# Side-chain replacements in a minibinder for a bacterial acyl-CoA thioesterase

The starting design was a 68-residue helical minibinder that met its target, a bacterial acyl-CoA thioesterase, through its first and third helices. Every gain, loss and neutral effect described here, like every structure, was computed rather than measured.

Target sequence: MTQGDVALDGPVIRTAHIVLPSHANAMGTVFGGVVMGWMDICAAIAAQRYAGTEAVTASVDDLHFLRPLKVGDTVSLEACVTAVGRTSMEVRVEVNRVPIDRNLPVERTTEAYFTFVAMGPDHRPTKVEPLSRKDKEGATPAEERRARRLERRKKR

Starting binder: DEEEEYLEMLKIIVASFIDFAKEHGLEVNEDLLKELPEVKNREEAEKFQKDFSAEISRVWREYFKKNR

A model of the two together, with the target as the first chain:
């Protein structure tokens, strides 16, 4: 989570799973929807801890499936808020396969950015506190991701 | 080998996502399935995944409107 991006004040949330047969097809490969569900939950926890409110998923962006997950794999997820708008939060989620053999490397299998909106008690978007650190040297990668996200929505 | 395994993974994930969307009554762009046979290597798969990521984002947004 700390590689390639600015380290932020929000909590890093970690979850873990062992891939069970019910998570996978007959060939033993995990269904993409299962992985997405794990990512959404991990990311939602990070967003809700940051905001101090319930948060709802607004989008998923830059989703990359890099390597397969198989029945029996240990899967580790990490999520951290990487950007904050007025009522929204961007959360980076990384999914890793953690081999039982400690001599084998941990491998990134999936990554994405989730956008959440903080929800107040009236079930309407509510203000989120800004991040304590900012990149002062130009457009941030997060702003670029947001711009691409909005452009993709227009093309639908 | 590693590249073939990656392409097979991509096919399985896309099919599984489309099945998920249909199971929940969500509209999905099935033309992405037609593009998969033309994906021959990792570079083409990365390009395809950008389009797929956009579609996933749209479908998840609709899913959460219905279920949250």
């Amino acid at each position: 989570m700390t590689q390639g991006d600015v380290a932020l004040d929000g909590p890093v949330i970690r979850t873990a799973h062992i891939v069970l047969p019910s998570h996978a097809n007959a060939m033993g490969t995990v269904f993409g929807g299962v992985v997405m569900g794990w990512m959404d939950i991990c990311a939602a926890i990070a967003a809700q801890r940051y905001a101090g409110t319930e948060a709802v998923t607004a989008s998923v962006d830059d989703l990359h499936f890099l390597r397969p997950l198989k029945v029996g794999d240990t899967v580790s997820l990490e999520a951290c808020v990487t950007a904050v708008g007025r009522t929204s939060m961007e959360v980076r989620v990384e999914v890793n396969r953690v081999p039982i053999d400690r001599n084998l490397p941990v491998e990134r299998t999936t990554e994405a950015y989730f956008t959440f909106v903080a929800m107040g008690p009236d079930h309407r978007p509510t203000k989120v506190e800004p991040l304590s650190r900012k990149d002062k040297e130009g457009a941030t990668p997060a702003e670029e991701r947001r711009a691409r996200r909005l452009e993709r929505r227009k093309k639908r | 080998d590693e590249e073939e395994e990656y392409l097979e993974m991509l096919k399985i994930i896309v099919a599984s996502f489309i099945d998920f969307a249909k199971e929940h009554g969500l509209e999905v762009n099935e033309d992405l399935l037609k593009e998969l046979p033309e994906v021959k290597n990792r570079e083409e798969a990365e390009k395809f995944q950008k389009d797929f990521s956009a579609e996933i984002s749209r479908v998840w947004r609709e899913y959460f409107k219905k279920n949250r």

Helix 1 lay against target loops carrying Thr29, Phe31 and Phe65 to Pro68. Helix 3 followed the target from Thr57 to Phe65, hydrogen bonding to its backbone and reaching the helix bearing Met36. Each step made replacements in the reference, the best binder so far.

## Step 1: Arg61 to Gln

Once Arg61 was changed to Gln, the predicted interaction was preserved. In helix 3, arginine had touched target Ala58 and Arg153; glutamine only grazed target Thr57 and Ala58. Relief of charge repulsion may have offset the lost packing.

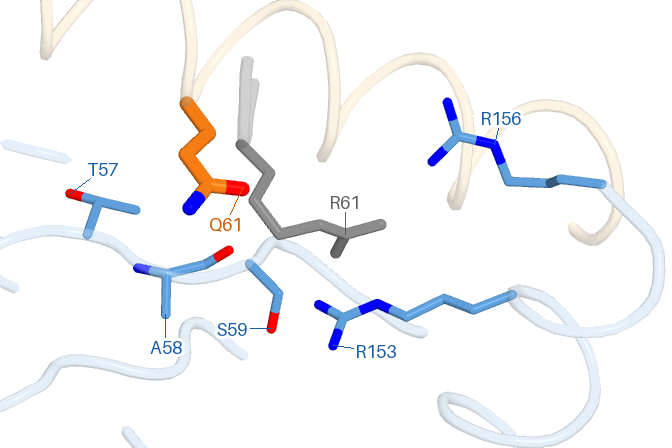
Arg61 to Gln near target Thr57, Ala58 and Arg153, with the old side chain gray, the new orange and target residues blue. Throughout, dashed lines are the polar contacts of just the one model drawn; the text goes by what most predictions agree on, which may be fewer bonds.

## Step 2: Ser16 to Met

Following Ser16 to Met, the binder was predicted to bind less tightly. Serine, in helix 1, had rested against target Phe31. The variant could not be placed reliably, perhaps because methionine needed more room.

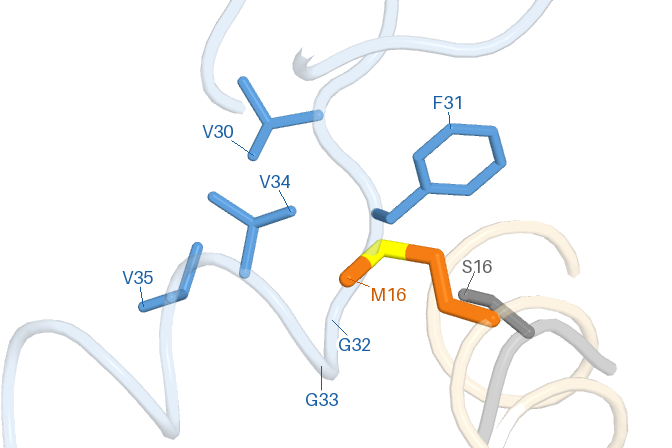
Ser16 to Met, overlaid on the earlier pose, near target Val30, Phe31 and Gly32.

## Step 3: Phe20 to Trp and Phe64 to Leu

The prediction for Phe20 to Trp with Phe64 to Leu was much better. Phe20 had lacked a steady contact, whereas tryptophan covered target Phe31 and Gly33, where glycine plausibly left space for a broad ring. Leu64 kept target Thr57 but lost Asp40. The binder's Ser16 and Asp19 gained hydrogen bonds to target Gly32 and Asn25, respectively. The pair became the reference, their contributions unseparated.

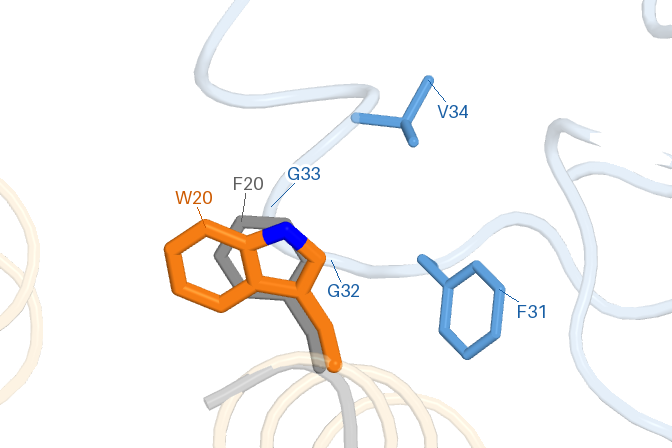
Phe20 to Trp near target Phe31 and Gly33, with the old binder overlaid on the new pose.

## Step 4: Phe17 to Met and Glu46 to Met

Changing Phe17 to Met and Glu46 to Met left predicted binding about the same. Met17, in helix 1, retained target Gly32 and Phe65 but lost Met36. Position 46, in helix 3, surrendered only a marginal contact with target His64. The reference stayed.

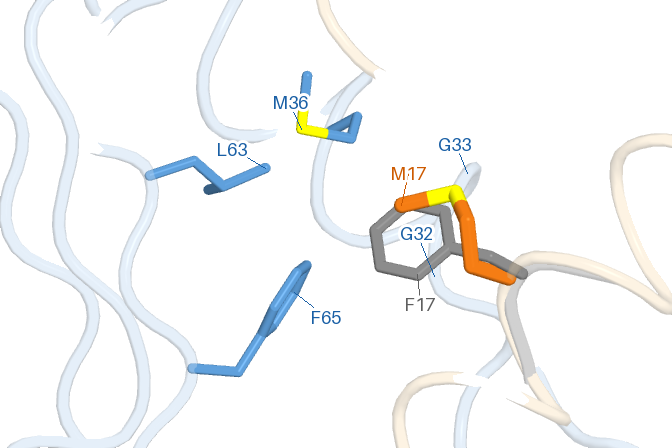
Phe17 to Met near target Gly32, Met36 and Phe65.

## Step 5: Gln49 to Val and Ser53 to Gln

The variant with Gln49 to Val and Ser53 to Gln was a far weaker predicted binder. Gln49 had touched target His64 and Phe65, bonding to the latter's backbone; valine made no lasting contact. Gln53 kept serine's hydrogen bond to target Leu63 but not to Asp62. Losing these backbone bonds from helix 3 probably contributed.

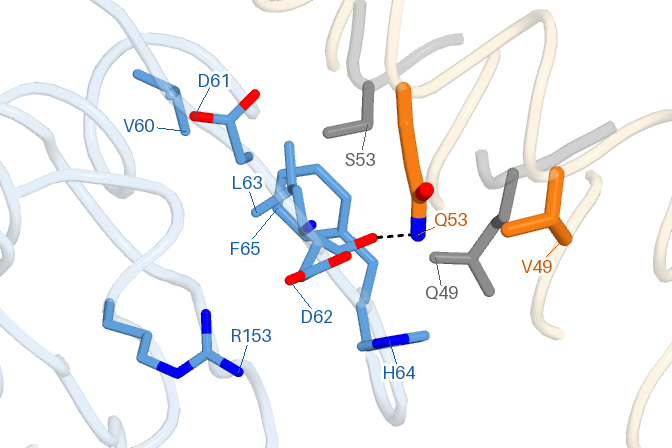
Gln49 to Val and Ser53 to Gln along target Asp62 to Phe65.

## Step 6: Phe17 to Leu

Once Phe17 became Leu, the modelled interaction was undermined. Leucine kept target Gly32 and Phe65 but missed Met36, and the binder's Ser16 lost its bond to Gly32. Methionine had also missed Met36 in a neutral pair, so leucine's branched shape may have mattered more.

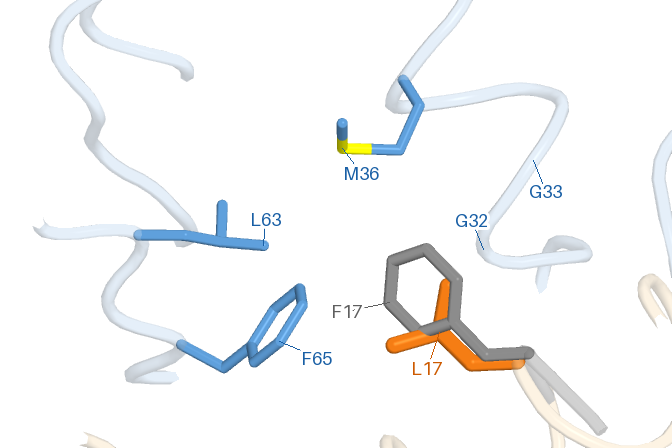
Phe17 to Leu near target Gly32, Met36 and Phe65.

## Step 7: Ala54 to Asp

Following Ala54 to Asp, tighter binding was expected. Alanine, in helix 3, had no persistent contact in the reference, while aspartate formed salt bridges with target Arg152 and Arg156. Complementary charge was the likely benefit, and this became the reference.

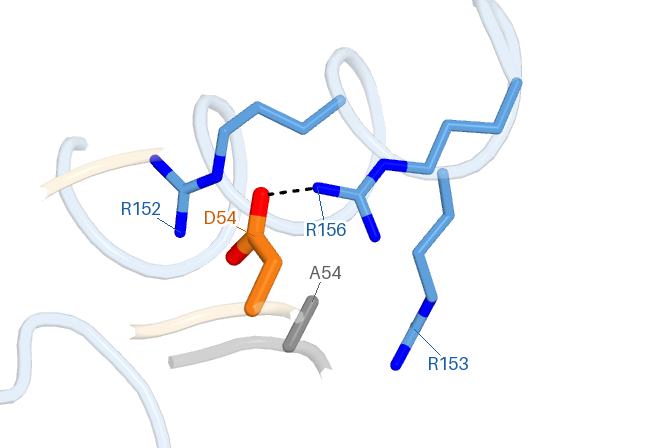
Ala54 to Asp near target Arg152, Arg153 and Arg156.

## Step 8: Phe17 to Lys and Glu23 to Asp

In short, Phe17 to Lys with Glu23 to Asp was predicted to be far worse. These helix 1 residues had touched target Gly32 and Phe31, respectively, and the variant had no dependable placement. Burying lysine's charge in nonpolar surroundings was a plausible cause.

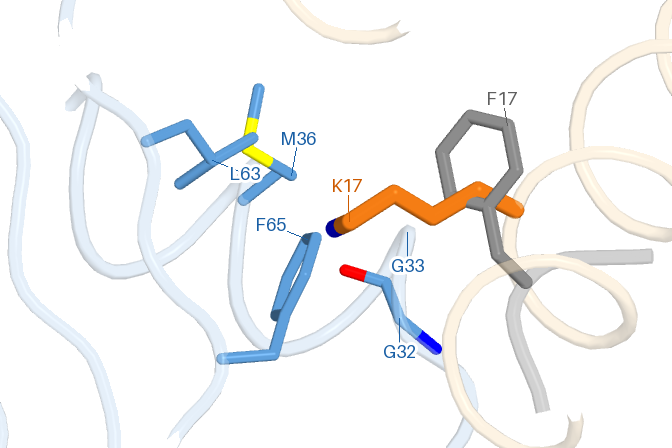
Phe17 to Lys near target Gly32, Met36 and Phe65.

## Step 9: Met9 to Phe

Met9 was changed to Phe, and computed binding declined. The ring added target Phe65 and Leu66 to methionine's partners, Arg67 and Pro68. However, the binder's Ile12 and Ile13 both lost target Pro68, suggesting that the ring displaced its helix 1 neighbours.

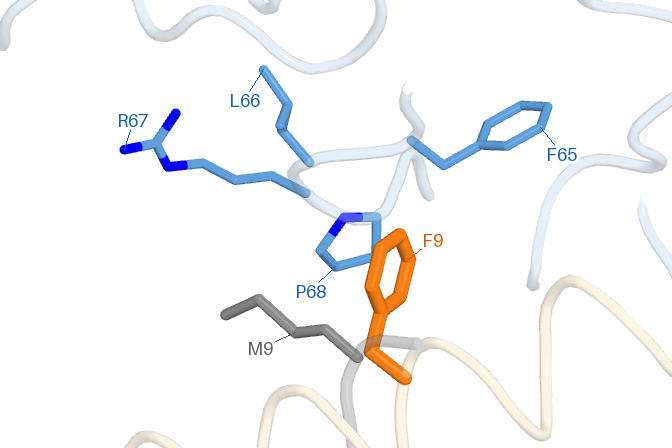
Met9 to Phe beside target Phe65 to Pro68.

## Step 10: Asp19 to Phe and Trp60 to Lys

The variant with Asp19 to Phe and Trp60 to Lys was a much weaker predicted binder, with no trustworthy pose. Asp19 had hydrogen bonded to target Asn25, and Trp60, in helix 3, had covered target Gly33, Met36, Gly37 and Asp40. Losing either the polar bond or the broad ring could have been responsible.

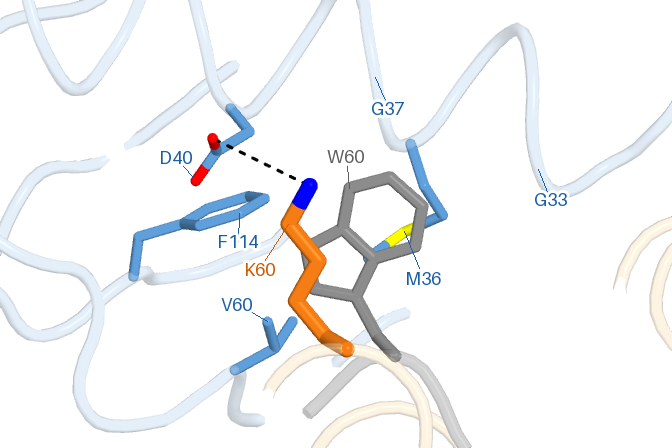
Trp60 to Lys near target Gly33, Met36, Gly37 and Asp40.

## Step 11: Ile56 to Arg and Leu64 to Phe

Once Ile56 became Arg and Leu64 became Phe, the predicted interaction was severely weakened and the pose uncertain. Ile56 had nestled against target Met36 and Leu63, and Leu64 against Thr57. The starting binder had accommodated Phe64, so a charge in the nonpolar site at 56 was the likelier problem.

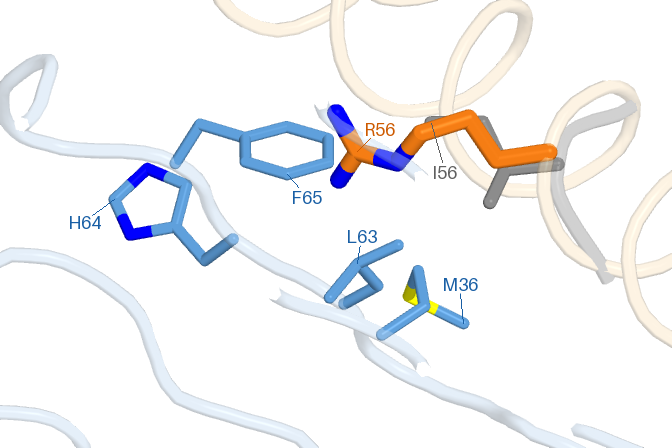
Ile56 to Arg, overlaid on the earlier pose, near target Met36, Leu63 and Phe65.

## Step 12: Glu23 to Lys and Arg61 to Asp

Following Glu23 to Lys and Arg61 to Asp, looser binding was predicted. Lys23 still touched target Phe31. In this reference, Arg61 had bonded to the backbone of target Ala58, which aspartate merely brushed. That loss may have contributed, though neither replacement was isolated.

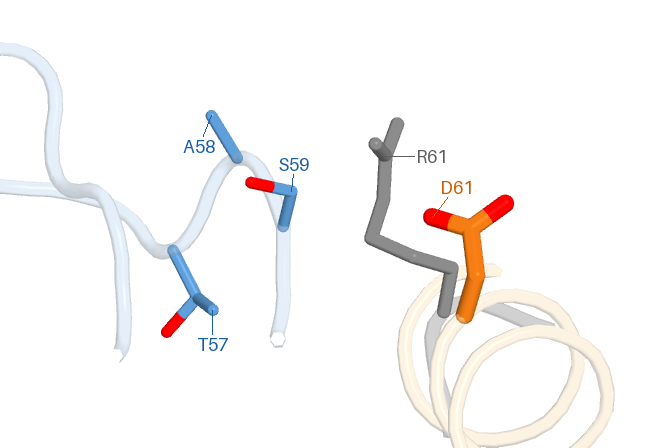
Arg61 to Asp near target Thr57, Ala58 and Ser59.

## Step 13: Met9 to His and Gln49 to Val

In a word, the forecast for Met9 to His with Gln49 to Val was worse. His9 kept target Arg67 and Pro68. Val49 again lacked the backbone bond to target Phe65, and the binder's Phe52 lost contact with that residue too, suggesting that Gln49 helped secure this loop.

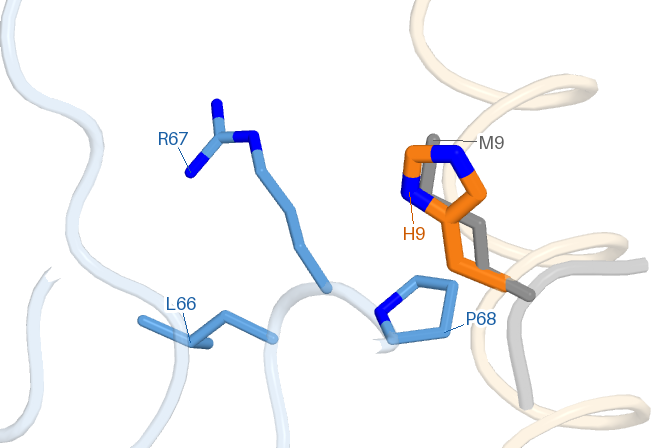
Met9 to His near target Leu66, Arg67 and Pro68.

## Step 14: Ile13 to Val and Arg61 to Ile

Ile13 was changed to Val and Arg61 to Ile, and modelled binding improved. Val13 held target Phe65 and Pro68 while releasing Arg67. Ile61 traded arginine's hydrogen bond for contact along target Thr57, Ala58 and Ser59, perhaps fitting that strand more snugly. Both entered the reference, sharing the credit.

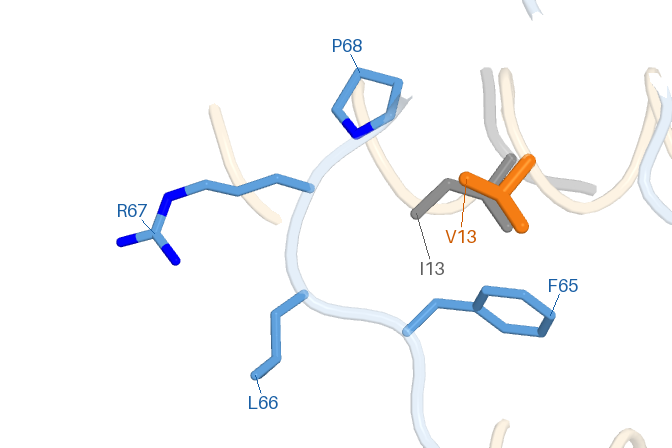
Ile13 to Val near target Phe65, Arg67 and Pro68.

## Step 15: Ser16 to Glu

The Ser16 to Glu variant was predicted to bind far more weakly. Ser16 had bonded to the backbone of target Val30 and Gly32; glutamate instead reached target Asn25 and Thr29. As with methionine, a longer side chain seemed ill suited to this close approach.

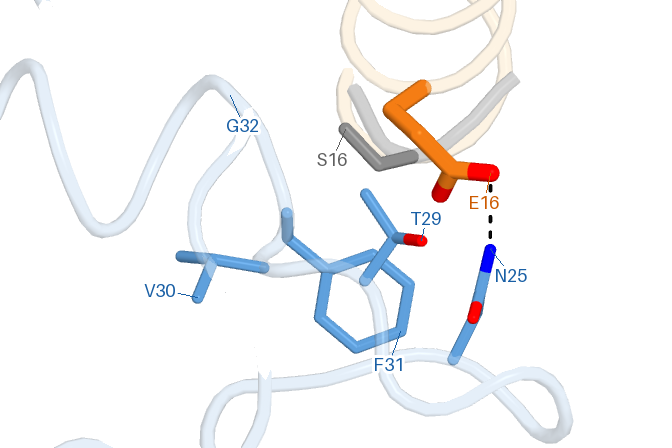
Ser16 to Glu near target Asn25, Thr29, Val30 and Gly32.

## Step 16: Phe17 to Trp and Glu23 to Asp

Once Phe17 became Trp and Glu23 became Asp, the computed interaction strengthened. Phe17 had touched only target Gly32 in this reference, whereas tryptophan spanned Gly32, Gly33, Met36 and Phe65. Asp23 largely withdrew from target Phe31. The wider ring plausibly helped, although it was not tested alone. This pair became the reference.

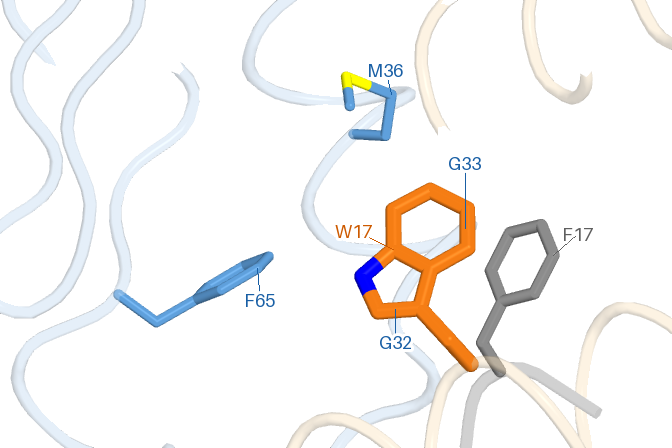
Phe17 to Trp near target Gly32, Gly33, Met36 and Phe65.

## Step 17: Trp17 to Phe and Glu46 to Asp

Following Trp17 to Phe and Glu46 to Asp, weaker binding was expected. Phenylalanine retained only target Gly32, and the shorter Asp46 lost the hydrogen bond that glutamate had by then formed with target His64. Either loss could have mattered, and the reference stayed.

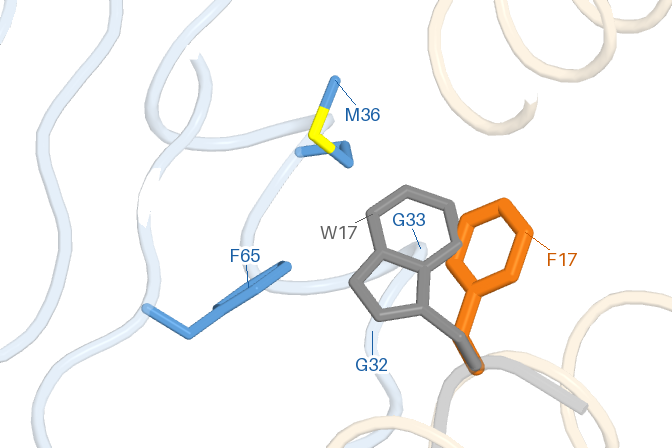
Trp17 to Phe near target Gly32, Gly33, Met36 and Phe65.

## What this target wants from a binder

The best design came from step 16 and was predicted to bind far better than the start, with a confidently modelled interface. It carried Val13, Trp17, Trp20, Asp23, Asp54, Ile61 and Leu64.

Final binder: DEEEEYLEMLKIVVASWIDWAKDHGLEVNEDLLKELPEVKNREEAEKFQKDFSDEISRVWIEYLKKNR

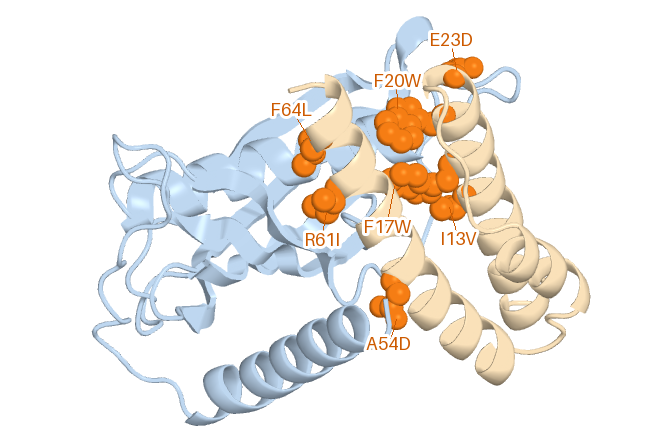
The final complex, target pale blue and binder pale orange, with side chains differing from the start as orange spheres.

The predictions favored broad aromatic rings at binder positions 17, 20 and 60, gathered around target Gly33. They favored nonpolar side chains at 9 and 13 beside target Phe65 and Pro68, at 56 against Leu63, and at 61 and 64 along the Thr57 strand. Much of this evidence came from paired replacements.

The binder's Ser16, Gln49, Ser53 and Ser57 (the last never varied) bonded to the target's backbone, while its Asp19 and Glu46 bonded to target Asn25 and His64. The clearest single predicted gain was an acid at 54, facing target Arg152.

The predictions disfavored longer side chains at binder position 16, rings at 9 and leucine at 17. Pairs that removed Gln49 or put positive charge at 17, 56 or 60 also fared poorly.